# Mutating a nanobody against ureidoglycolate hydrolase

The target, ureidoglycolate hydrolase from Comamonadaceae (possibly one domain of it): MPALPTTHWLTVQPLTAESFAPFGQVIECKGHCSFPINGGTCQRYHDLAQPQLRAEGRIGMSLFHAQALPWNLPLQVLERHAYTSQAFVPMGQALPMLVVVAPADVPAYALQPPHVQAFLSDGQQGINLAPGTWHHPLRTLKEGTWLVVDRIAPPGSPVDCEEHDIGNWDLVCAR

The starting nanobody: DVQLVESGGGLVQPGGSLRLSCAASESLLSINDVAWYRQGPGEQRELVAVIARKGETHYADSVKGRFTISRDNAKNMVYLLMSNLRPEDTAVYYCNRLLRGPWGQGTQVTVSS

Modelled complex:
């Protein structure tokens, strides 16, 4: 067997709408206009994220309950879903998540460590991944439940998930 | 694909120790994270411990200080040394690549007087 590969360190940025824009949308009040509704007792932050459906089926809501994994555990896989956006919104408590993504326009055979960007949510923010965006499966720093909004395919449909193993990159998020 | 097979389960008294083994079908250096999971009676499967190729480890809070995961790349083995066992550690234990299926048969650990 060859020698162990050199660790690739990935800088983690704060999750912001501007920096995340190539990959999807950030669901948050910060930086958005609102207007009063319900006689003034409520502020509506309108249309922050747009679910997309690119094949037969419907948009559904699911819950993901995930155990915590530490910040610096090596990253294992990137996956993507061609026919759906995919939203993740923390439920019930603040849940910081490590969002690791790569551009949708890079095919699996061309993926390399420099394509990968990492963001840390503040625990209040949700995201909506654009269709085809490469992402690491949900990595949460605190055990909890997320609302997930994505395509529900008709029974018998092909699985809409392309995976690319990146374990041999030894890719680790830097603190 | 690398196959990972669990062994070493058994019956043990509270306070006792047991070492579980996870044998890889080919070089363990070809994979990164290996994890032990467990599923108790009527419970969901939960992550117990993880070890990365370069030795970084992570433990569930319920087992910290009592369980030690280790990796012997020369022997293509991952181990879970379980110490100070409690009845609530009773479960089927599974070894797998982190975030990967499919699951093996597991190895039963029973902690009982």
């Amino acid at each position: 067997m060859p020698a162990l590969p050199t660790t690739h360190w990935l800088t983690v940025q704060p999750l912001t709408a501007e920096s995340f824009a190539p990959f999807g949308q950030v669901i948050e009040c910060k930086g958005h206009c609102s207007f009063p509704i319900n006689g003034g007792t409520c502020q509506r932050y309108h249309d922050l994220a747009q679910p997309q459906l690119r094949a037969e089926g419907r948009i559904g809501m699911s819950l993901f309950h995930a155990q915590a994994l530490p910040w610096n555990l090596p990253l294992q896989v990137l996956e993507r879903h061609a026919y759906t956006s995919q939203a993740f919104v923390p439920m019930g408590q603040a849940l910081p998540m490590l969002v690791v993504v790569a551009p949708a326009d890079v095919p699996a055979y061309a993926l390399q460590p420099p394509h990968v960007q990492a963001f840390l949510s503040d625990g209040q923010q949700g995201i909506n991944l654009a269709p085809g965006t490469w992402h690491h499966p949900l990595r949460t720093l605190k055990e909890g439940t997320w609302l997930v909004v994505d395509r529900i395919a008709p029974p018998g449909s092909p699985v809409d998930c392309e995976e690319h193993d990146i374990g041999n990159w030894d890719l680790v998020c830097a603190r | 694909d690398v196959q990972l097979v669990e062994s070493g389960g058994g019956l043990v008294q509270p306070g006792g120790s047991l070492r579980l083994s996870c044998a890889a079908s080919e070089s363990l250096l070809s994979i990164n994270d290996v994890a032990w999971y467990r599923q108790g009676p009527g419970e969901q499967r939960e992550l117990v411990a993880v070890i990365a190729r370069k030795g970084e480890t992570h433990y569930a809070d319920s087992v910290k200080g009592r369980f030690t995961i280790s990796r012997d790349n020369a022997k293509n083995m991952v181990y879970l040394l379980m110490s100070n066992l409690r009845p609530e550690d009773t479960a089927v234990y599974y070894c797998n690549r982190l975030l990967r299926g499919p699951w093996g048969q597991g190895t039963q650990v029973t902690v009982s007087s």

Residues are numbered sequentially along each chain, without an antibody numbering scheme.

The site consists mostly of loops. The target offers nonpolar surface near its N-terminus (M1, L4, P5) and along L69, P70, L73 and P74, an amide at Q76, and negative charges at D165 and D170. The binder meets these with its three binding loops, CDR1, CDR2 and CDR3.

All structures and binding effects here are computed, and would need experiments to confirm them. Each step mutates the reference, meaning the best design so far.

## Step 1: N32G

Problem: Does the N32G variant show enhanced affinity over the reference?

Solution: No, predicted affinity is comparable. In CDR1, N32 hydrogen-bonds to target D170 and the backbone of target G167, whereas glycine only grazes target Q76. Elsewhere, binder L29 gains packing on target L4 and binder K54 forms a salt bridge with target D170, which may offset the loss. The reference keeps N32.

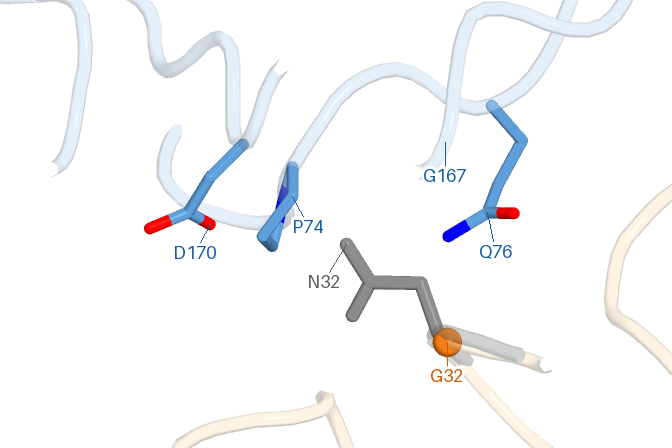
N32G beside target P74, Q76, G167 and D170, with the old side chain in gray, the new residue in orange and the target in blue. Only one of the repeated predictions is pictured each time, with dashes for its possible hydrogen bonds; the text goes by what most predictions agree on, which may be fewer bonds.

## Step 2: H58L

Problem: Is the H58L variant expected to keep, gain or lose binding?

Solution: It is expected to lose a great deal. H58 in CDR2 rests against target L69 and P70, and with leucine the binder cannot be placed reliably. Although these partners are nonpolar, histidine's flat ring or polar nitrogens may be needed. H58 stays.

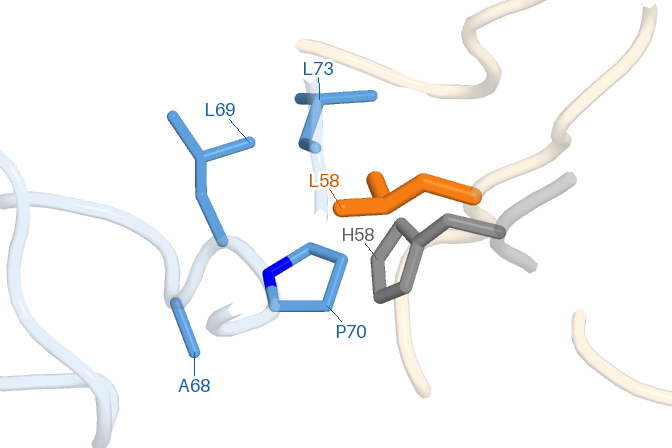
H58L with target A68, L69, P70 and L73.

## Step 3: N32K

Problem: What does N32K do to binding?

Solution: It weakens predicted binding. Asparagine's hydrogen bonds to target G167 and D170 give way to an uncertain binding arrangement. Since glycine is tolerated here, the likely trouble is lysine's length or charge, despite the nearby target acid. N32 stays.

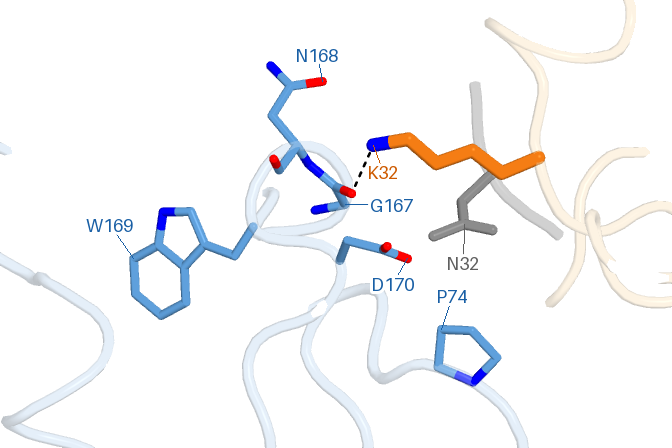
N32K with target P74, G167, N168, W169 and D170.

## Step 4: E56Q

Problem: What happens to affinity when E56Q is introduced into the binder?

Solution: Predicted affinity rises. E56 in CDR2 has no lasting contact with the target, while glutamine hydrogen-bonds to the backbone of target N72. The amide removes a charge and can donate a hydrogen bond, which plausibly suits this exposed backbone. Binder K54 also takes over from binder R53 in the salt bridge to target D170, and binder L98 settles against target Q76. The E56Q variant becomes the reference.

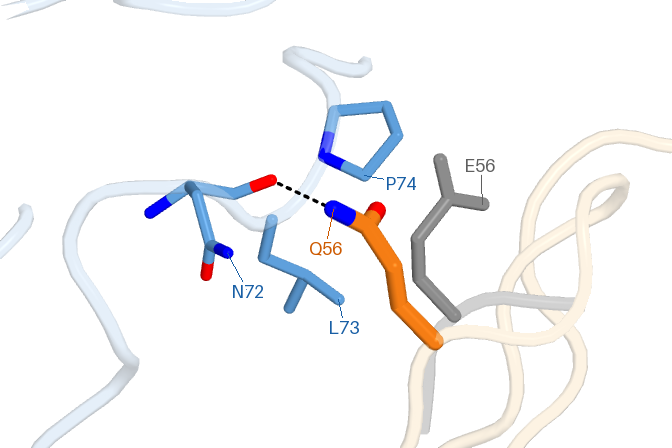
E56Q with target N72, L73 and P74.

## Step 5: V50N

Problem: Does the V50N variant lose or gain affinity relative to the reference?

Solution: It is predicted to lose affinity heavily. V50 in CDR2 lies against target L73, and the variant has no dependable pose. A polar amide probably pays to shed its water here and gets no hydrogen bond from the leucine side chain in return. V50 stays.

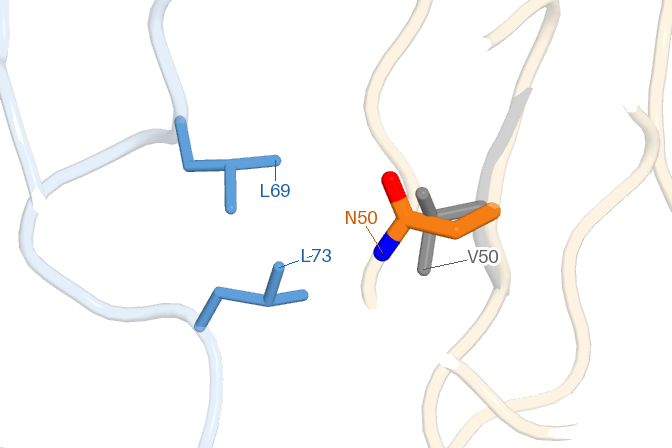
V50N laid onto the earlier design's pose, with target L69 and L73.

## Step 6: L98A

Problem: Does L98A damage the interface?

Solution: Yes, modelled binding suffers badly. L98 in CDR3 leans on target Q76, and with alanine no clear binding mode emerges. The shorter side chain may leave a gap at the interface or deprive the loop of support. L98 stays.

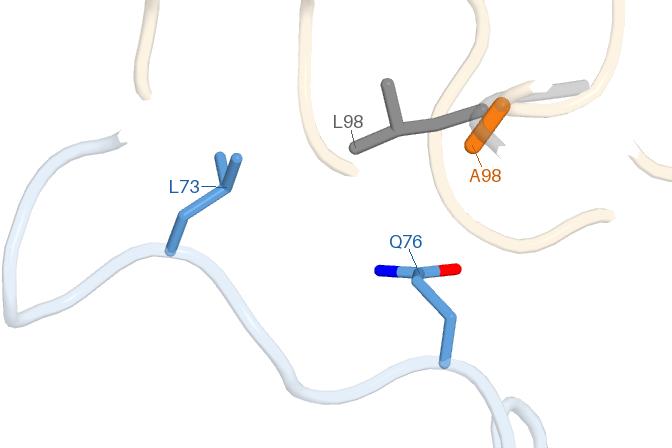
L98A laid onto the earlier design's pose, with target L73 and Q76.

## Step 7: H58L

Problem: Does H58L enhance affinity over the reference that now carries Q56?

Solution: No, predicted affinity is greatly diminished. Binder H58 now hydrogen-bonds to the backbone of target A68 as well as touching target L69 and P70. Leucine's side chain cannot make that bond, and the binder's placement is again uncertain. The repeated loss suggests that nonpolar bulk cannot replace this ring. H58 stays.

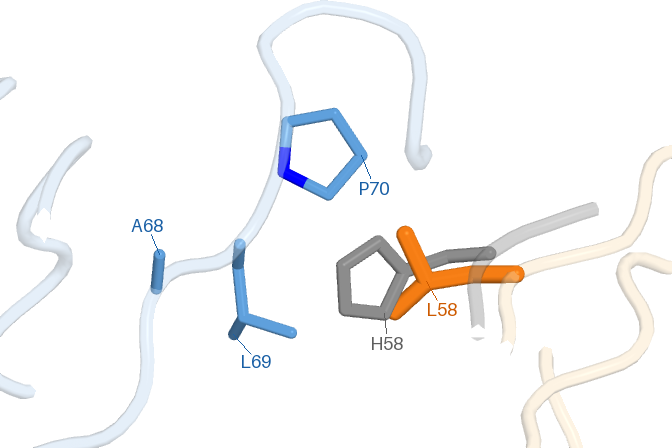
H58L with target A68, L69 and P70.

## Step 8: V50P

Problem: Should we expect the V50P variant to keep, gain or lose binding?

Solution: It is expected to keep it. Proline sits against target L73 as valine does. Binder N32 and R53 regain their bonds to target D170, while binder H58 loses touch with target L69. Set beside V50N, this suggests that the position needs a compact nonpolar residue. The reference keeps V50.

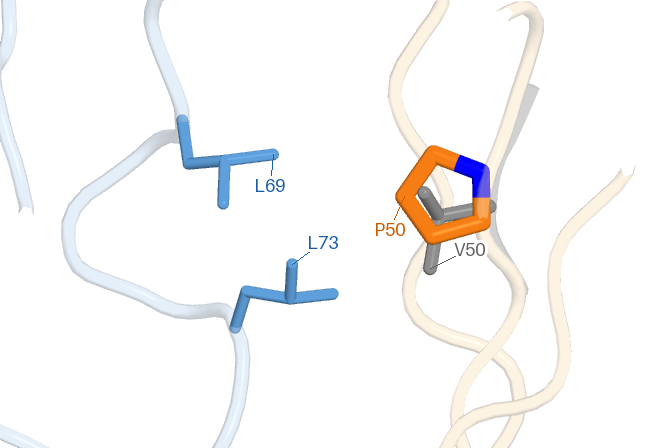
V50P with target L69 and L73.

## Step 9: R53Y

Problem: What does R53Y do to binding?

Solution: It sharply weakens predicted binding. R53 in CDR2 lies along target L4 and P5 and hydrogen-bonds to the backbone of target G167. The tyrosine variant finds no convincing pose. A rigid, neutral ring probably cannot match arginine's flexible reach and positive charge near target D170. R53 stays.

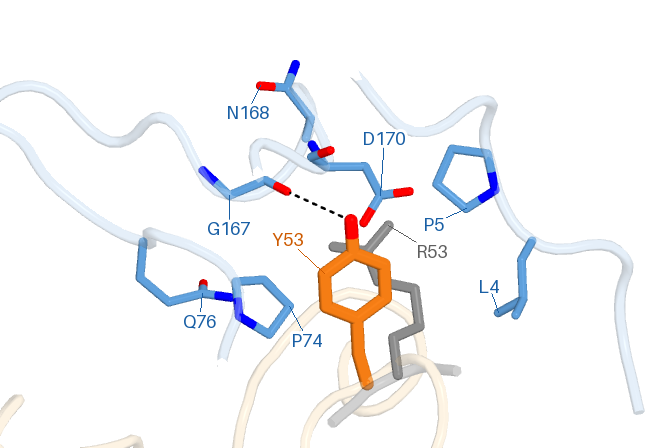
R53Y with target L4, P5, G167, D170 and their neighbors.

## Step 10: R97S

Problem: What happens to affinity when R97S is introduced?

Solution: Computed affinity falls steeply. R97 in CDR3 forms a salt bridge with target D165, and the serine variant cannot be positioned with confidence. Serine is short and uncharged, so losing that ion pair is the likely cause. R97 stays.

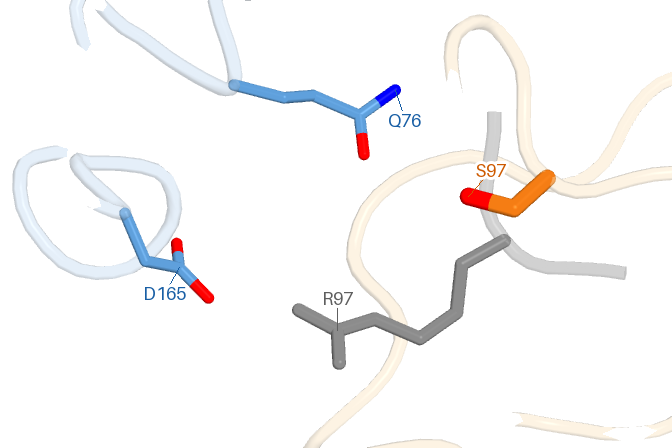
R97S with target Q76 and D165.

## Step 11: L29I

Problem: Does the L29I variant lose or gain affinity relative to the reference?

Solution: It is predicted to gain affinity. In the reference, L29 of CDR1 touches target P2, whereas isoleucine meets target L4. Binder N32 recovers its hydrogen bond to target D170, binder R53 recovers its salt bridge there, and binder D33 gains packing on target P74, though binder H58 leaves target L69. Branching closer to the backbone may seat the loop better. L29I joins E56Q in the reference.

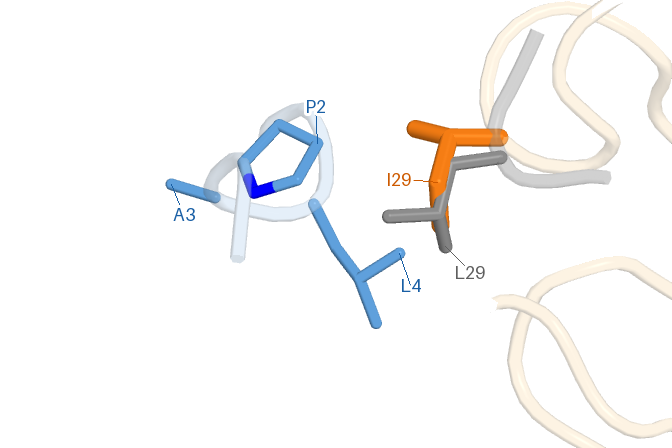
L29I with target P2, A3 and L4.

## Step 12: D33N

Problem: Does D33N damage the interface?

Solution: No, it is expected to benefit binding. In the reference, D33 of CDR1 simply rests against target P74 and Q76. Asparagine hydrogen-bonds to the backbone of target P74, and to target Q76 through both its side chain and its backbone. Its amide supplies a donor that aspartate lacks, which probably outweighs binder R53 losing its hydrogen bond to target G167. D33N is carried into the reference.

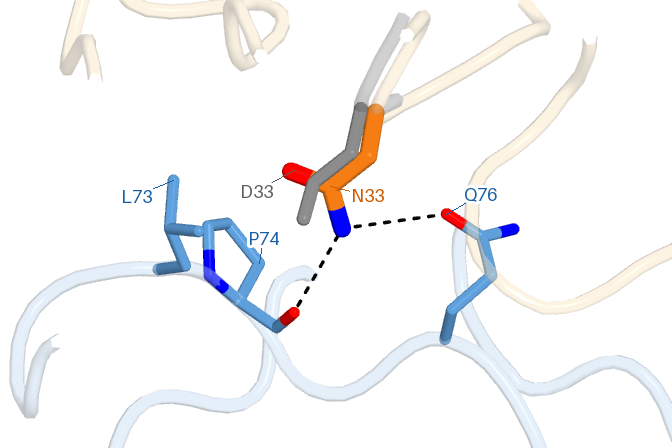
D33N with target L73, P74 and Q76.

## Step 13: R100K

Problem: Does the R100K variant show enhanced affinity over the reference?

Solution: No, modelled affinity is comparable. R100 in CDR3 lies against target D165, while lysine forms a salt bridge with target E79. One positive residue seems about as useful as the other near these acids. The reference keeps R100.

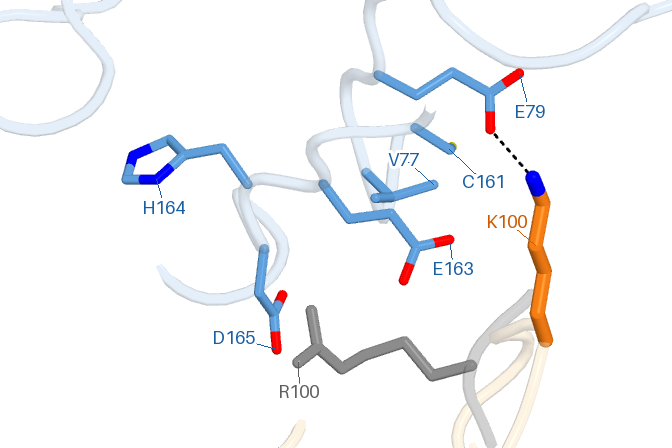
R100K with target V77, E79, E163, D165 and their neighbors.

## Step 14: A52L

Problem: Is the A52L variant expected to keep, gain or lose binding?

Solution: A large loss is expected. Both residues touch target P74 from CDR2, but with leucine the binder shifts. Binder I29 leaves target L4, and binder N32 parts from target P74 and D170. New contacts from binder Q44, L98 and L99 to target H65, Q76 and L69, respectively, do not make up for this. Leucine is probably too large for the space. A52 stays.

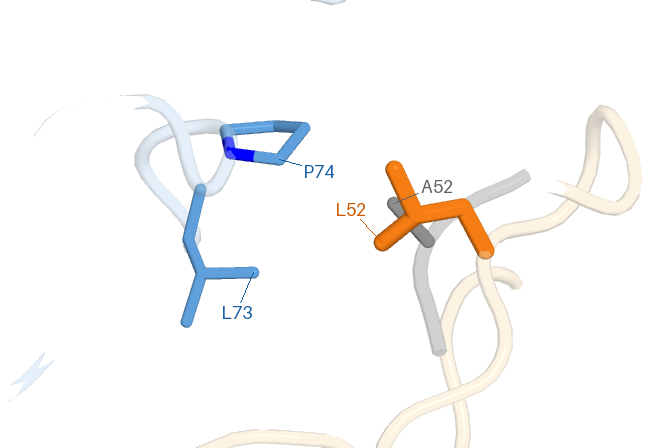
A52L with target L73 and P74.

## Step 15: L98V

Problem: What does L98V do to binding?

Solution: It weakens predicted binding. Binder L98 now only brushes target L69, L73 and Q76, and valine keeps just the faint contact with Q76. Binder R53 regains its bond to target G167 and binder R100 meets target E163, but the backbone of binder framework residue L47 loses its hydrogen bond to target Q67. These mixed changes do not clearly explain the result. Together with L98A, it suggests that leucine's full size helps support CDR3. L98 stays.

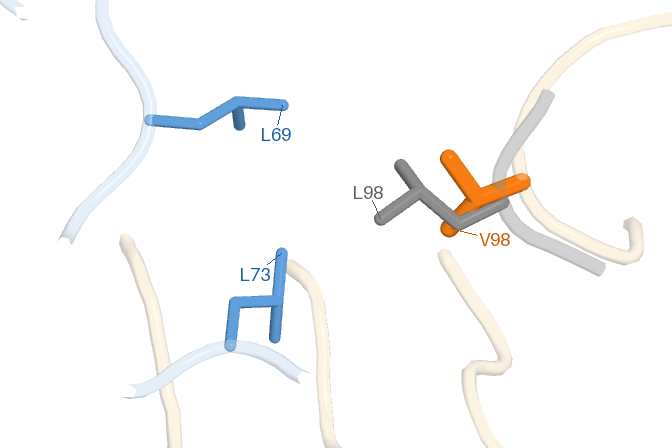
L98V with target L69 and L73.

## The final design: L29I, D33N and E56Q

The best design overall is: DVQLVESGGGLVQPGGSLRLSCAASESLISINNVAWYRQGPGEQRELVAVIARKGQTHYADSVKGRFTISRDNAKNMVYLLMSNLRPEDTAVYYCNRLLRGPWGQGTQVTVSS

It is predicted to bind far better than the starting nanobody, with moderate confidence in the modelled interface.

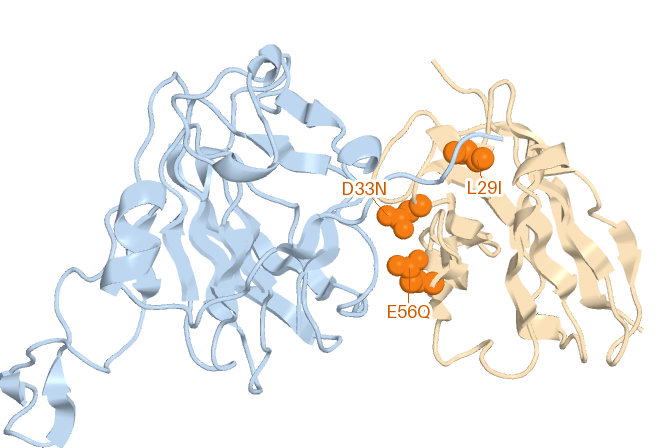
The whole final complex, with the target in pale blue, the binder in pale orange and the side chains from L29I, D33N and E56Q as orange spheres.

## What this target wants from a binder

The predictions favor neutral amides facing the target's N72 to Q76 stretch. Binder N33 and Q56 hydrogen-bond to its backbone, and each outperforms the corresponding acid. They also favor positive side chains at the target's acids, with binder R97 on target D165 and binder R53 and K54 on target D170.

For packing, the favored binder residues are isoleucine at 29 against target L4, compact valine or proline at 50 against target L73, and small alanine at 52 against target P74. Histidine is preferred at 58 and leucine at 98. There is some freedom at 32, which accepts glycine, and at 100, which accepts lysine.

The predictions argue against lysine at binder position 32, a polar amide at 50, added bulk at 52, tyrosine at 53, leucine at 58, a short neutral residue at 97 and smaller side chains at 98.